# Editing a nanobody against bacterial L-fucose mutarotase

The nanobody covered a surface of bacterial L-fucose mutarotase made up of largely hydrophobic strand residues, one side of a helix, and loops that mix nonpolar and acidic side chains.

Target sequence: MQQYALTLDLKDDPQLIVEYEHYHQQVWPEVLAAIRHVGVLEMKIFRTGNRMFMLMETSDDYDPQRAAEYFQSDAKSQQWEKLMDKFQQRIVGAPADVKWVAMDCCFQLSGQ

Starting nanobody: EVQLVESGGGLVQAGGSLRLSCVASGIIKSDSILAWYRQPPGNERDWVATITLMSLNYADSVKGRFTVSRDNAKNTLYLQMNSLEPEDTATYYCWDNRRSIWGQGTLVTVSS

The predicted pose of the binder on its target:
């Protein structure tokens, strides 16, 4: 099992933030199915203000290339991503068109 | 210490194809954000394509013609360029966001 930490912002608009969270109370079934299909075992999204953090766990055979290709070819996943553009704001300094930015682990207690 | 080395550039006729490679001298993690940029003669460096943990993204000018891919076992990023146009003439660079490093570049010249 592999674990990843990612960050993304929301547009700093309270009404948009509330609507974003509303959509995540009942994510489209086809989007959930696509996420599971590519080998994502768990995904949690946390928020404070307009800043978000995602903890994502995958199978050991998770392949970023195949996952990206699958999401790009899946119509509902693309529709969901376009809908999310209404709410999401890129991290300052992120590469062009990148939304979720990978974070490095800078401290781990159990490794002490 | 990690270096990126691009290769595969050259002179090609309009309508032709080239495959660029970018080999890293160290391990590229699955959650690395890897990108291709290009710098046309006398111009600024432009974003071309990005591959992340979950997504493939392309500049509008190359969408449908270029394909980015990665082979983690070989620590290599690829750019397959099809249906090349004279406007694609540029030095192509790969970028590793985690390390904030560029490759040395490989020149692609597309003749009409």
């Amino acid at each position: 099992m592999q674990q990843y930490a990612l960050t993304l912002d929301l547009k700093d608009d309270p009404q948009l933030i509330v609507e974003y969270e509303h959509y995540h109370q009942q994510v489209w079934p086809e989007v959930l199915a696509a996420i599971r299909h590519v080998g994502v075992l768990e995904m949690k999204i946390f928020r404070t203000g307009n800043r978000m953090f995602m903890l994502m766990e995958t199978s050991d055979d998770y392949d970023p290339q195949r996952a990206a290709e699958y999401f790009q070819s899946d119509a509902k996943s693309q529709q969901w991503e376009k809908l999310m553009d209404k709410f999401q704001q890129r991290i300052v300094g992120a590469p062009a068109d990148v939304k979720w930015v990978a974070m490095d682990c800078c401290f781990q207690l159990s490794g002490q | 210490e990690v270096q990126l080395v691009e290769s595969g550039g050259g002179l090609v006729q309009a309508g032709g194809s080239l495959r660029l490679s970018c080999v890293a001298s160290g391990i590229i993690k699955s959650d690395s954000i890897l990108a291709w940029y290009r710098q046309p003669p006398g111009n600024e460096r432009d974003w071309v394509a990005t591959i992340t943990l979950m997504s493939l993204n392309y500049a509008d000018s190359v969408k449908g013609r270029f394909t980015v891919s990665r082979d983690n076992a070989k620590n290599t990023l690829y750019l397959q360029m099809n249906s090349l146009e004279p406007e694609d003439t540029a030095t192509y660079y790969c970028w590793d966001n985690r390390r904030s490093i560029w490759g040395q570049g490989t020149l692609v010249t597309v003749s009409s």

All structures were computed, and each statement about binding reflects a predicted assessment of the interface rather than a measurement. Residues are numbered sequentially along each chain, without an antibody numbering scheme. Each step was made on, and compared with, the current lead, meaning the best design up to that point.

## Step 1: N97H

N97H, in CDR3, was predicted to improve binding and was kept. Both the old asparagine and the new histidine rested against target Pro95. The imidazole may offer the proline ring a broader face, although the contacts alone did not explain the gain.

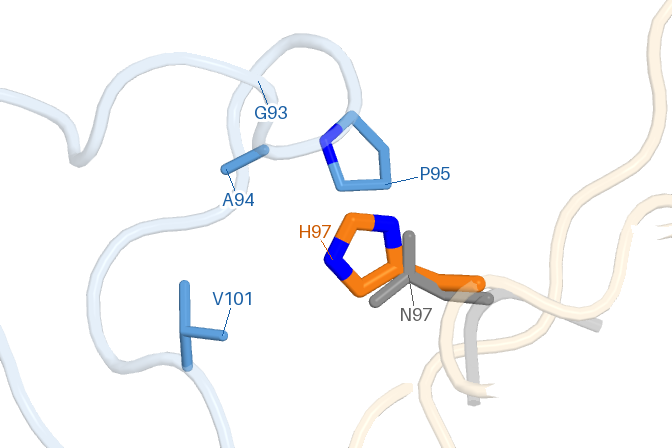
N97H is shown with the old side chain in gray, the new one in orange, and target Gly93, Ala94, Pro95 and Val101 in blue. These views use one predicted model apiece and draw its polar contacts as dashes; the text goes by what most predictions agree on, which may be fewer bonds.

## Step 2: S30L and N57Y

With S30L in CDR1 and N57Y in CDR2, predicted binding was essentially unchanged, and neither was retained. Like serine, binder Leu30 touched target Tyr4 and Pro64. Binder Tyr57 kept target Asp97 and added Val98, but the wider reach brought no net benefit.

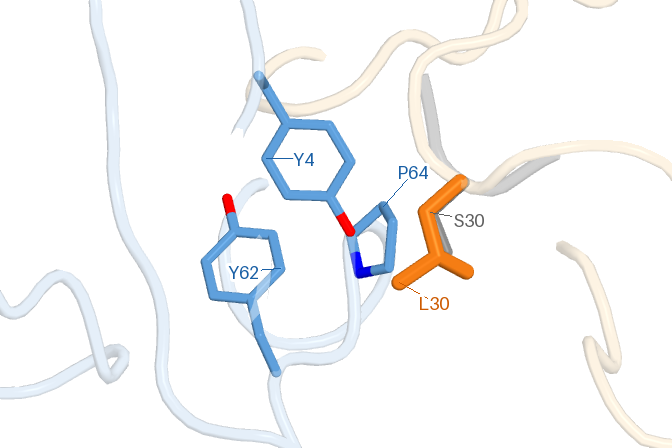
S30L is shown beside target Tyr4, Tyr62 and Pro64.

## Step 3: I51Y and L53F

The CDR2 pair I51Y and L53F came out far behind in the prediction and was discarded. No reliable pose emerged. Binder Ile51 had touched target Gln65, while binder Leu53 had nestled among target Tyr4, Leu6, Met56 and Tyr62, with a backbone hydrogen bond to the last. One or both aromatic replacements may have been too bulky.

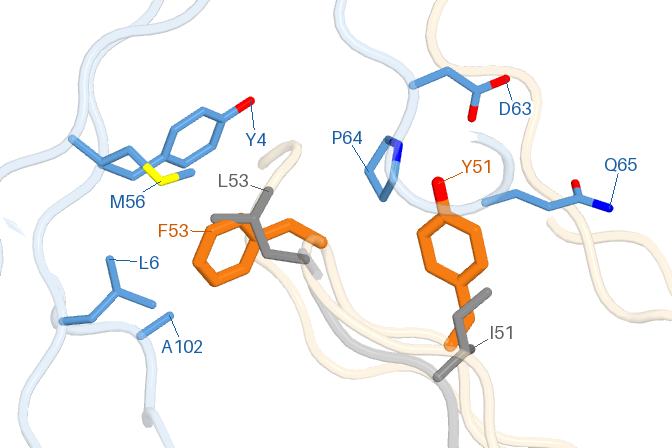
L53F and I51Y appear with target Tyr4, Leu6, Met56 and Gln65.

## Step 4: D31A, T52W and N57R

D31A, T52W and N57R together greatly reduced predicted binding and were dropped. In the current lead, Asp31 met target Tyr4 and Ala102, Thr52 met target Val98, and Asn57 met target Asp97. The variant could not be placed with confidence, and no single edit could be blamed.

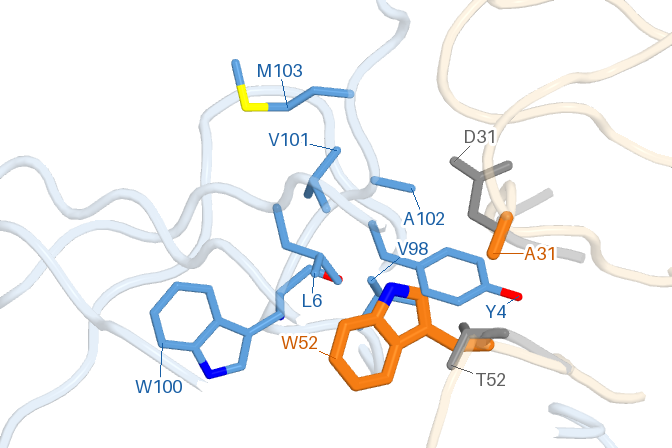
T52W and D31A are drawn with target Tyr4, Val98, Trp100 and Ala102.

## Step 5: R98Y

R98Y, in CDR3, was predicted to impair binding and was rejected. Binder Arg98 had formed a salt bridge with target Asp104. Tyrosine still lay against the aspartate but carried no positive charge, so the lost ion pair was the likely cause.

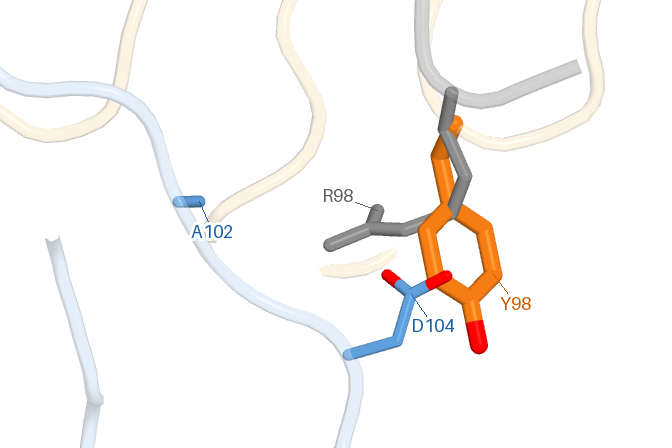
R98Y is shown near target Ala102 and Asp104.

## Step 6: L56V and R98G

The modelled interaction got weaker with L56V and R98G, so the current lead stood. In CDR2, Leu56 had touched target Ala68 and Glu69 and made a backbone hydrogen bond to target Gln72; valine kept only Ala68. Glycine gave up the salt bridge to target Asp104 and made no lasting contact. Either loss could have contributed.

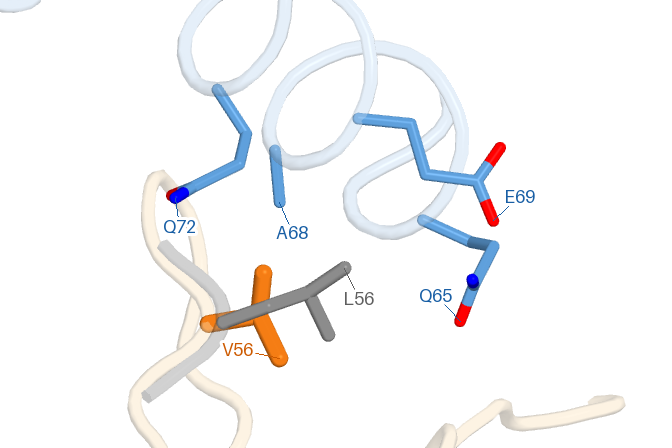
L56V appears alongside target Gln65, Ala68, Glu69 and Gln72.

## Step 7: T52F and W95F

The variant carrying T52F and W95F underperformed severely in silico and was set aside. Its position on the target was uncertain. Binder Thr52 had leaned on target Val98, whereas Trp95 in CDR3 had only grazed target Pro95. As in step 4, a ring at binder position 52 may have caused crowding.

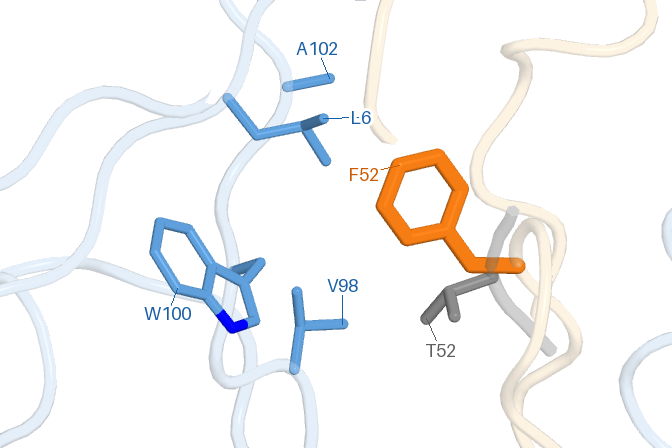
T52F is drawn with target Leu6, Val98, Trp100 and Ala102.

## Step 8: M54W and N57L

M54W and N57L, both in CDR2, came out ahead in the prediction and were carried forward. Binder Met54 had touched target Met56 and Trp100; tryptophan also reached target Leu6, Met54 and Phe71. Binder Leu57 retained target Asp97 and gained Val98, which binder Thr52 ceased to touch. Better coverage of nonpolar surface plausibly accounted for the pair's advantage.

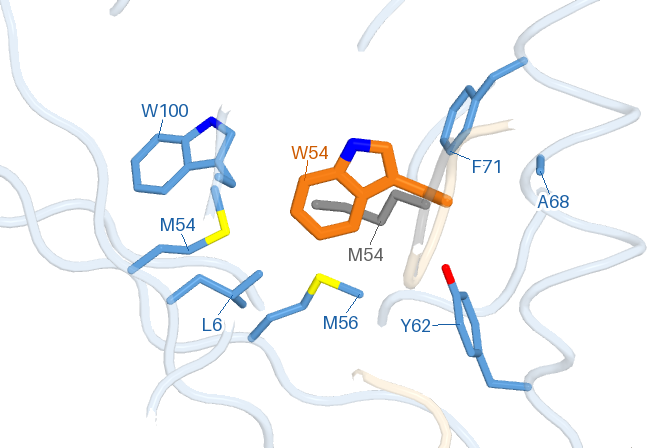
M54W is shown among target Leu6, Met54, Met56, Phe71 and Trp100.

## Step 9: I51V and L56Q

Predicted binding was sharply reduced by I51V with L56Q, and the pair was rejected. Binder Ile51 had contacted target Gln65, and binder Leu56 target Ala68. A polar glutamine may suit that alanine poorly, but there was no dependable pose against which to check this.

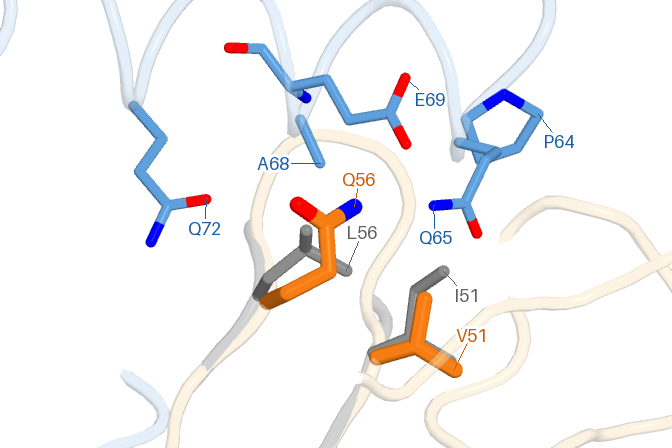
The L56Q and I51V variant is laid onto the earlier design's pose, beside target Gln65, Ala68, Glu69 and Gln72.

## Step 10: K29P, S30L and Y58N

The combination of K29P, S30L and Y58N outperformed the current lead in silico and replaced it. Binder position 29 had no stable target contact before or after, and Leu30 kept serine's partners, target Tyr4 and Pro64. Binder position 58 lost a faint contact with target Gln72, while binder Thr52 regained target Val98. These small shifts did not readily explain the gain; proline may have stiffened CDR1.

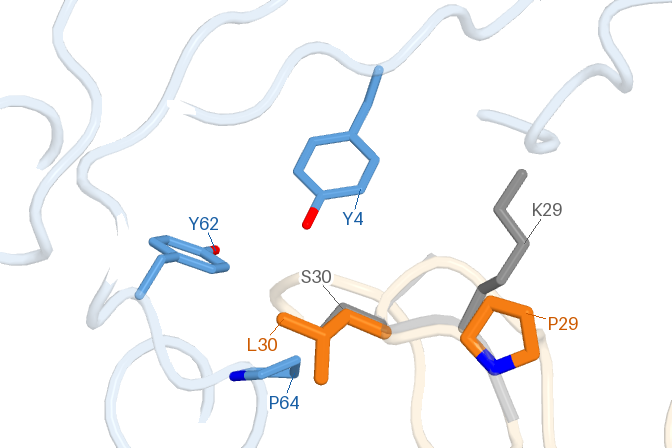
S30L and K29P appear with target Tyr4, Tyr62 and Pro64.

## Step 11: W54M

The reversion W54M left predicted binding about the same, so tryptophan stayed. Methionine kept target Met56 and Trp100 but lost Leu6, Met54 and Phe71, while binder Leu53 picked up target Leu6. Tryptophan's extra contacts thus seemed dispensable here, suggesting that N57L may have mattered in step 8.

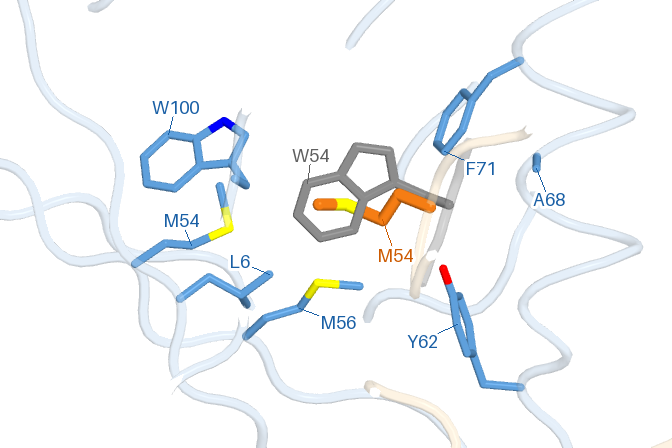
W54M is drawn among target Leu6, Met54, Met56, Phe71 and Trp100.

## Step 12: L30G and L53R

L30G with L53R was predicted to impair binding severely and went no further. No credible pose was found. Glycine removed the side chain that had met target Tyr4 and Pro64, and arginine put a charge where leucine had lain against target Tyr4, Met56 and Tyr62. Burying that charge would probably be costly.

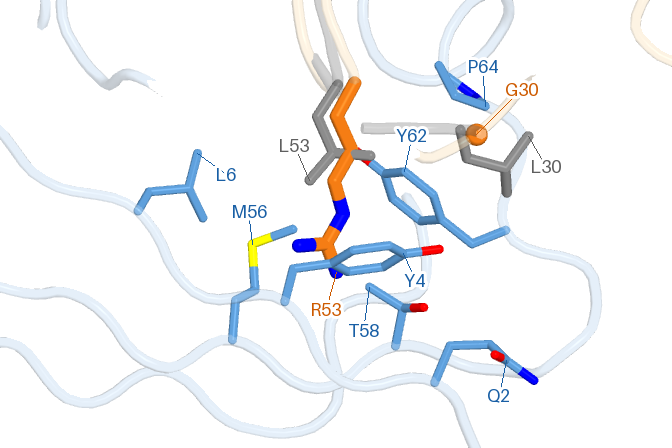
The L53R and L30G variant is laid onto the earlier design's pose, with target Tyr4, Met56, Tyr62 and Pro64.

## Step 13: T50I and L56W

T50I and L56W came out behind in the prediction and were not kept. In CDR2, Thr50 had only brushed target Val98, whereas isoleucine pressed against both it and target Pro95. Binder Trp56 extended beyond target Ala68 to Glu69 and Gln72. Binder Arg98 gained a hydrogen bond to the backbone of target Met103, but framework Trp47 lost target Asp97. The mostly expanded contacts did not explain the decline.

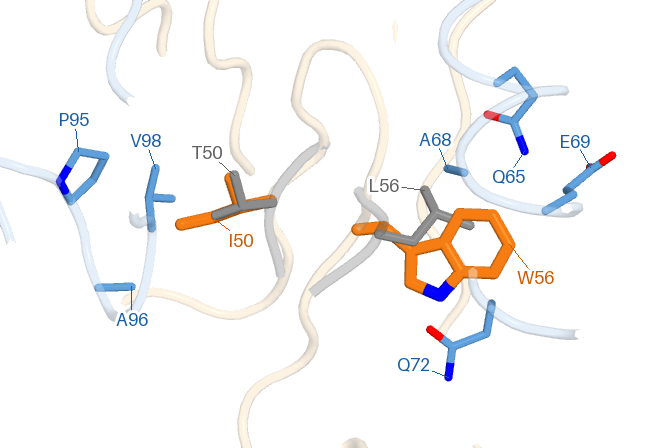
L56W and T50I are shown with target Ala68, Glu69, Gln72, Pro95 and Val98.

## Step 14: I33L, T52Y and L53V

With I33L, T52Y and L53V, the modelled interaction became far weaker, and all three were dropped. The variant had no trustworthy placement. Previously, Ile33 in CDR1 had covered target Pro95, Val98 and Val101, binder Thr52 had touched target Val98, and binder Leu53 had engaged target Tyr4, Met56 and Tyr62. All the replacements offered hydrophobic surface, so shape may have been the problem.

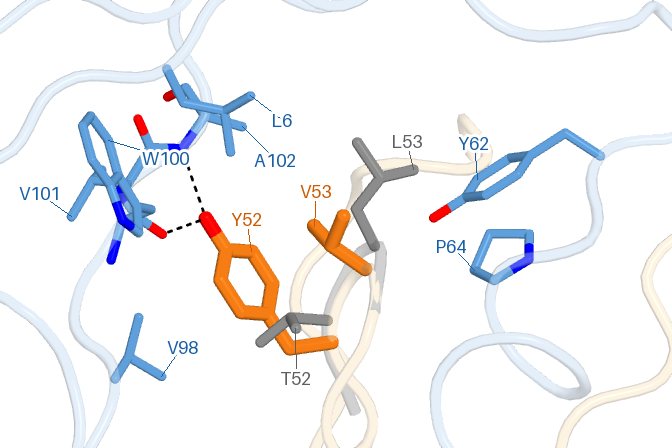
L53V and T52Y appear beside target Leu6, Tyr62, Val98 and Trp100.

## Step 15: S55P and L57Y

S55P with L57Y underperformed heavily in silico, leaving the current lead in place. In CDR2, Ser55 had scarcely reached target Ala68, whereas proline met Ala67, Ala68 and Phe71. Binder position 57 exchanged target Asp97 and Val98 for Gln78 and Glu81, and binder Asp31 lost target Ala102. Because Tyr57 had not moved this way in step 2, proline may have reshaped the loop.

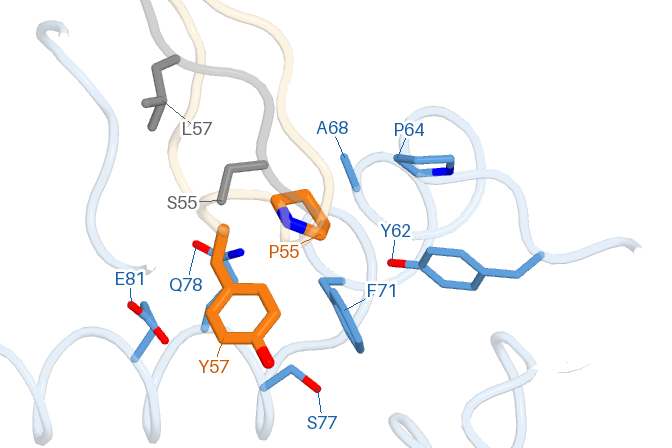
L57Y and S55P are shown with the old binder laid onto the new pose, near target Ala68, Phe71, Gln78 and Glu81.

## Step 16: D31V, W54F and R98I

Predicted binding was much reduced by D31V, W54F and R98I, and none was adopted. Binder Val31 still met target Tyr4 and Ala102, and binder Phe54 kept all of tryptophan's partners except target Met54. Binder Ile98 touched target Asp104 without a salt bridge. Given step 5, that loss probably contributed, though the other edits may have deepened it.

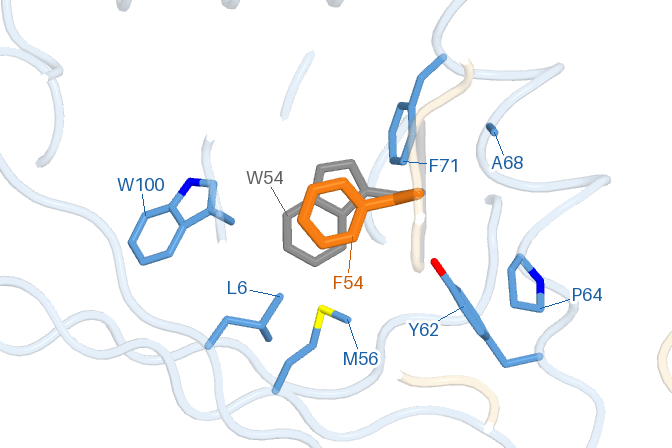
W54F is drawn with target Leu6, Met56, Phe71 and Trp100.

## Step 17: L30N and I51V

The modelled interaction got stronger with L30N and I51V, and both were kept. Binder Asn30 preserved leucine's contacts with target Tyr4 and Pro64 and added hydrogen bonds to target Tyr4 and the backbone of target Tyr62. Binder Val51 fell short of target Gln65, and binder Leu53 regained target Leu6. The new hydrogen bonds were a plausible source of the gain, although neither edit was tested alone.

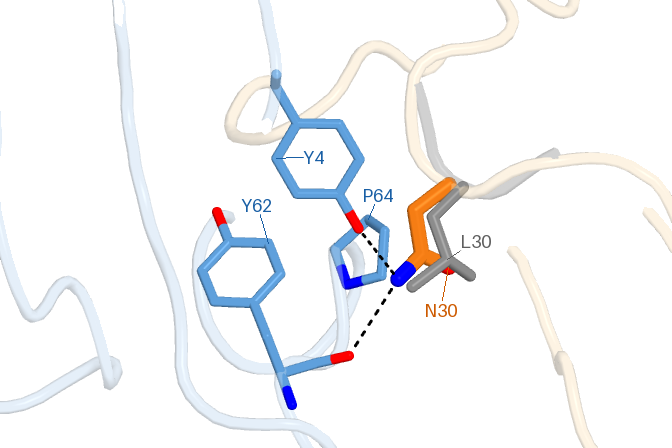
L30N is shown beside target Tyr4, Tyr62 and Pro64.

## The final design

The design from step 17 was the best overall, coming out far ahead of the start in the prediction, with a confidently modelled interface. It carried K29P, S30N, I51V, M54W, N57L, Y58N and N97H.

Final nanobody: EVQLVESGGGLVQAGGSLRLSCVASGIIPNDSILAWYRQPPGNERDWVATVTLWSLLNADSVKGRFTVSRDNAKNTLYLQMNSLEPEDTATYYCWDHRRSIWGQGTLVTVSS

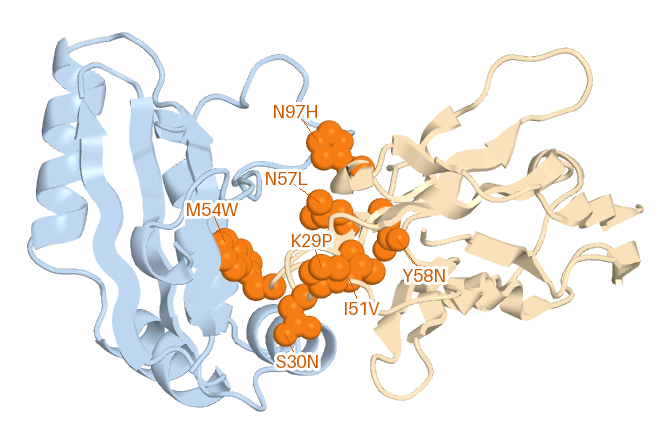
The whole final complex is shown with the target in pale blue, the binder in pale orange, and side chains that differ from the start as orange spheres.

## What this target wants from a binder

The predictions favored a hydrophobic CDR2: Leu53 against target Tyr4, Leu6, Met56 and Tyr62, tryptophan or methionine at position 54 against target Met56 and Trp100, Leu56 on target Ala68, and Leu57 on target Asp97 and Val98. Binder Ile33, Trp47, Trp95 and His97 covered the target loop from Pro95 to Val98, with histidine preferred to asparagine at position 97.

Around this core, they favored polar side chains with matching partners. Binder Arg98 paired with target Asp104, a preference supported by a single edit, while binder Asn30 hydrogen-bonded to target Tyr4 and Tyr62.

The predictions disfavored variants that lost the charge at binder position 98, put an aromatic ring at 52, replaced Leu53 or Leu56, or placed proline at 55. Except at position 98, these cautions came only from combined edits. Added bulk and extra contacts did not reliably improve predicted binding, which appeared to depend more on matching the target's shape and polarity.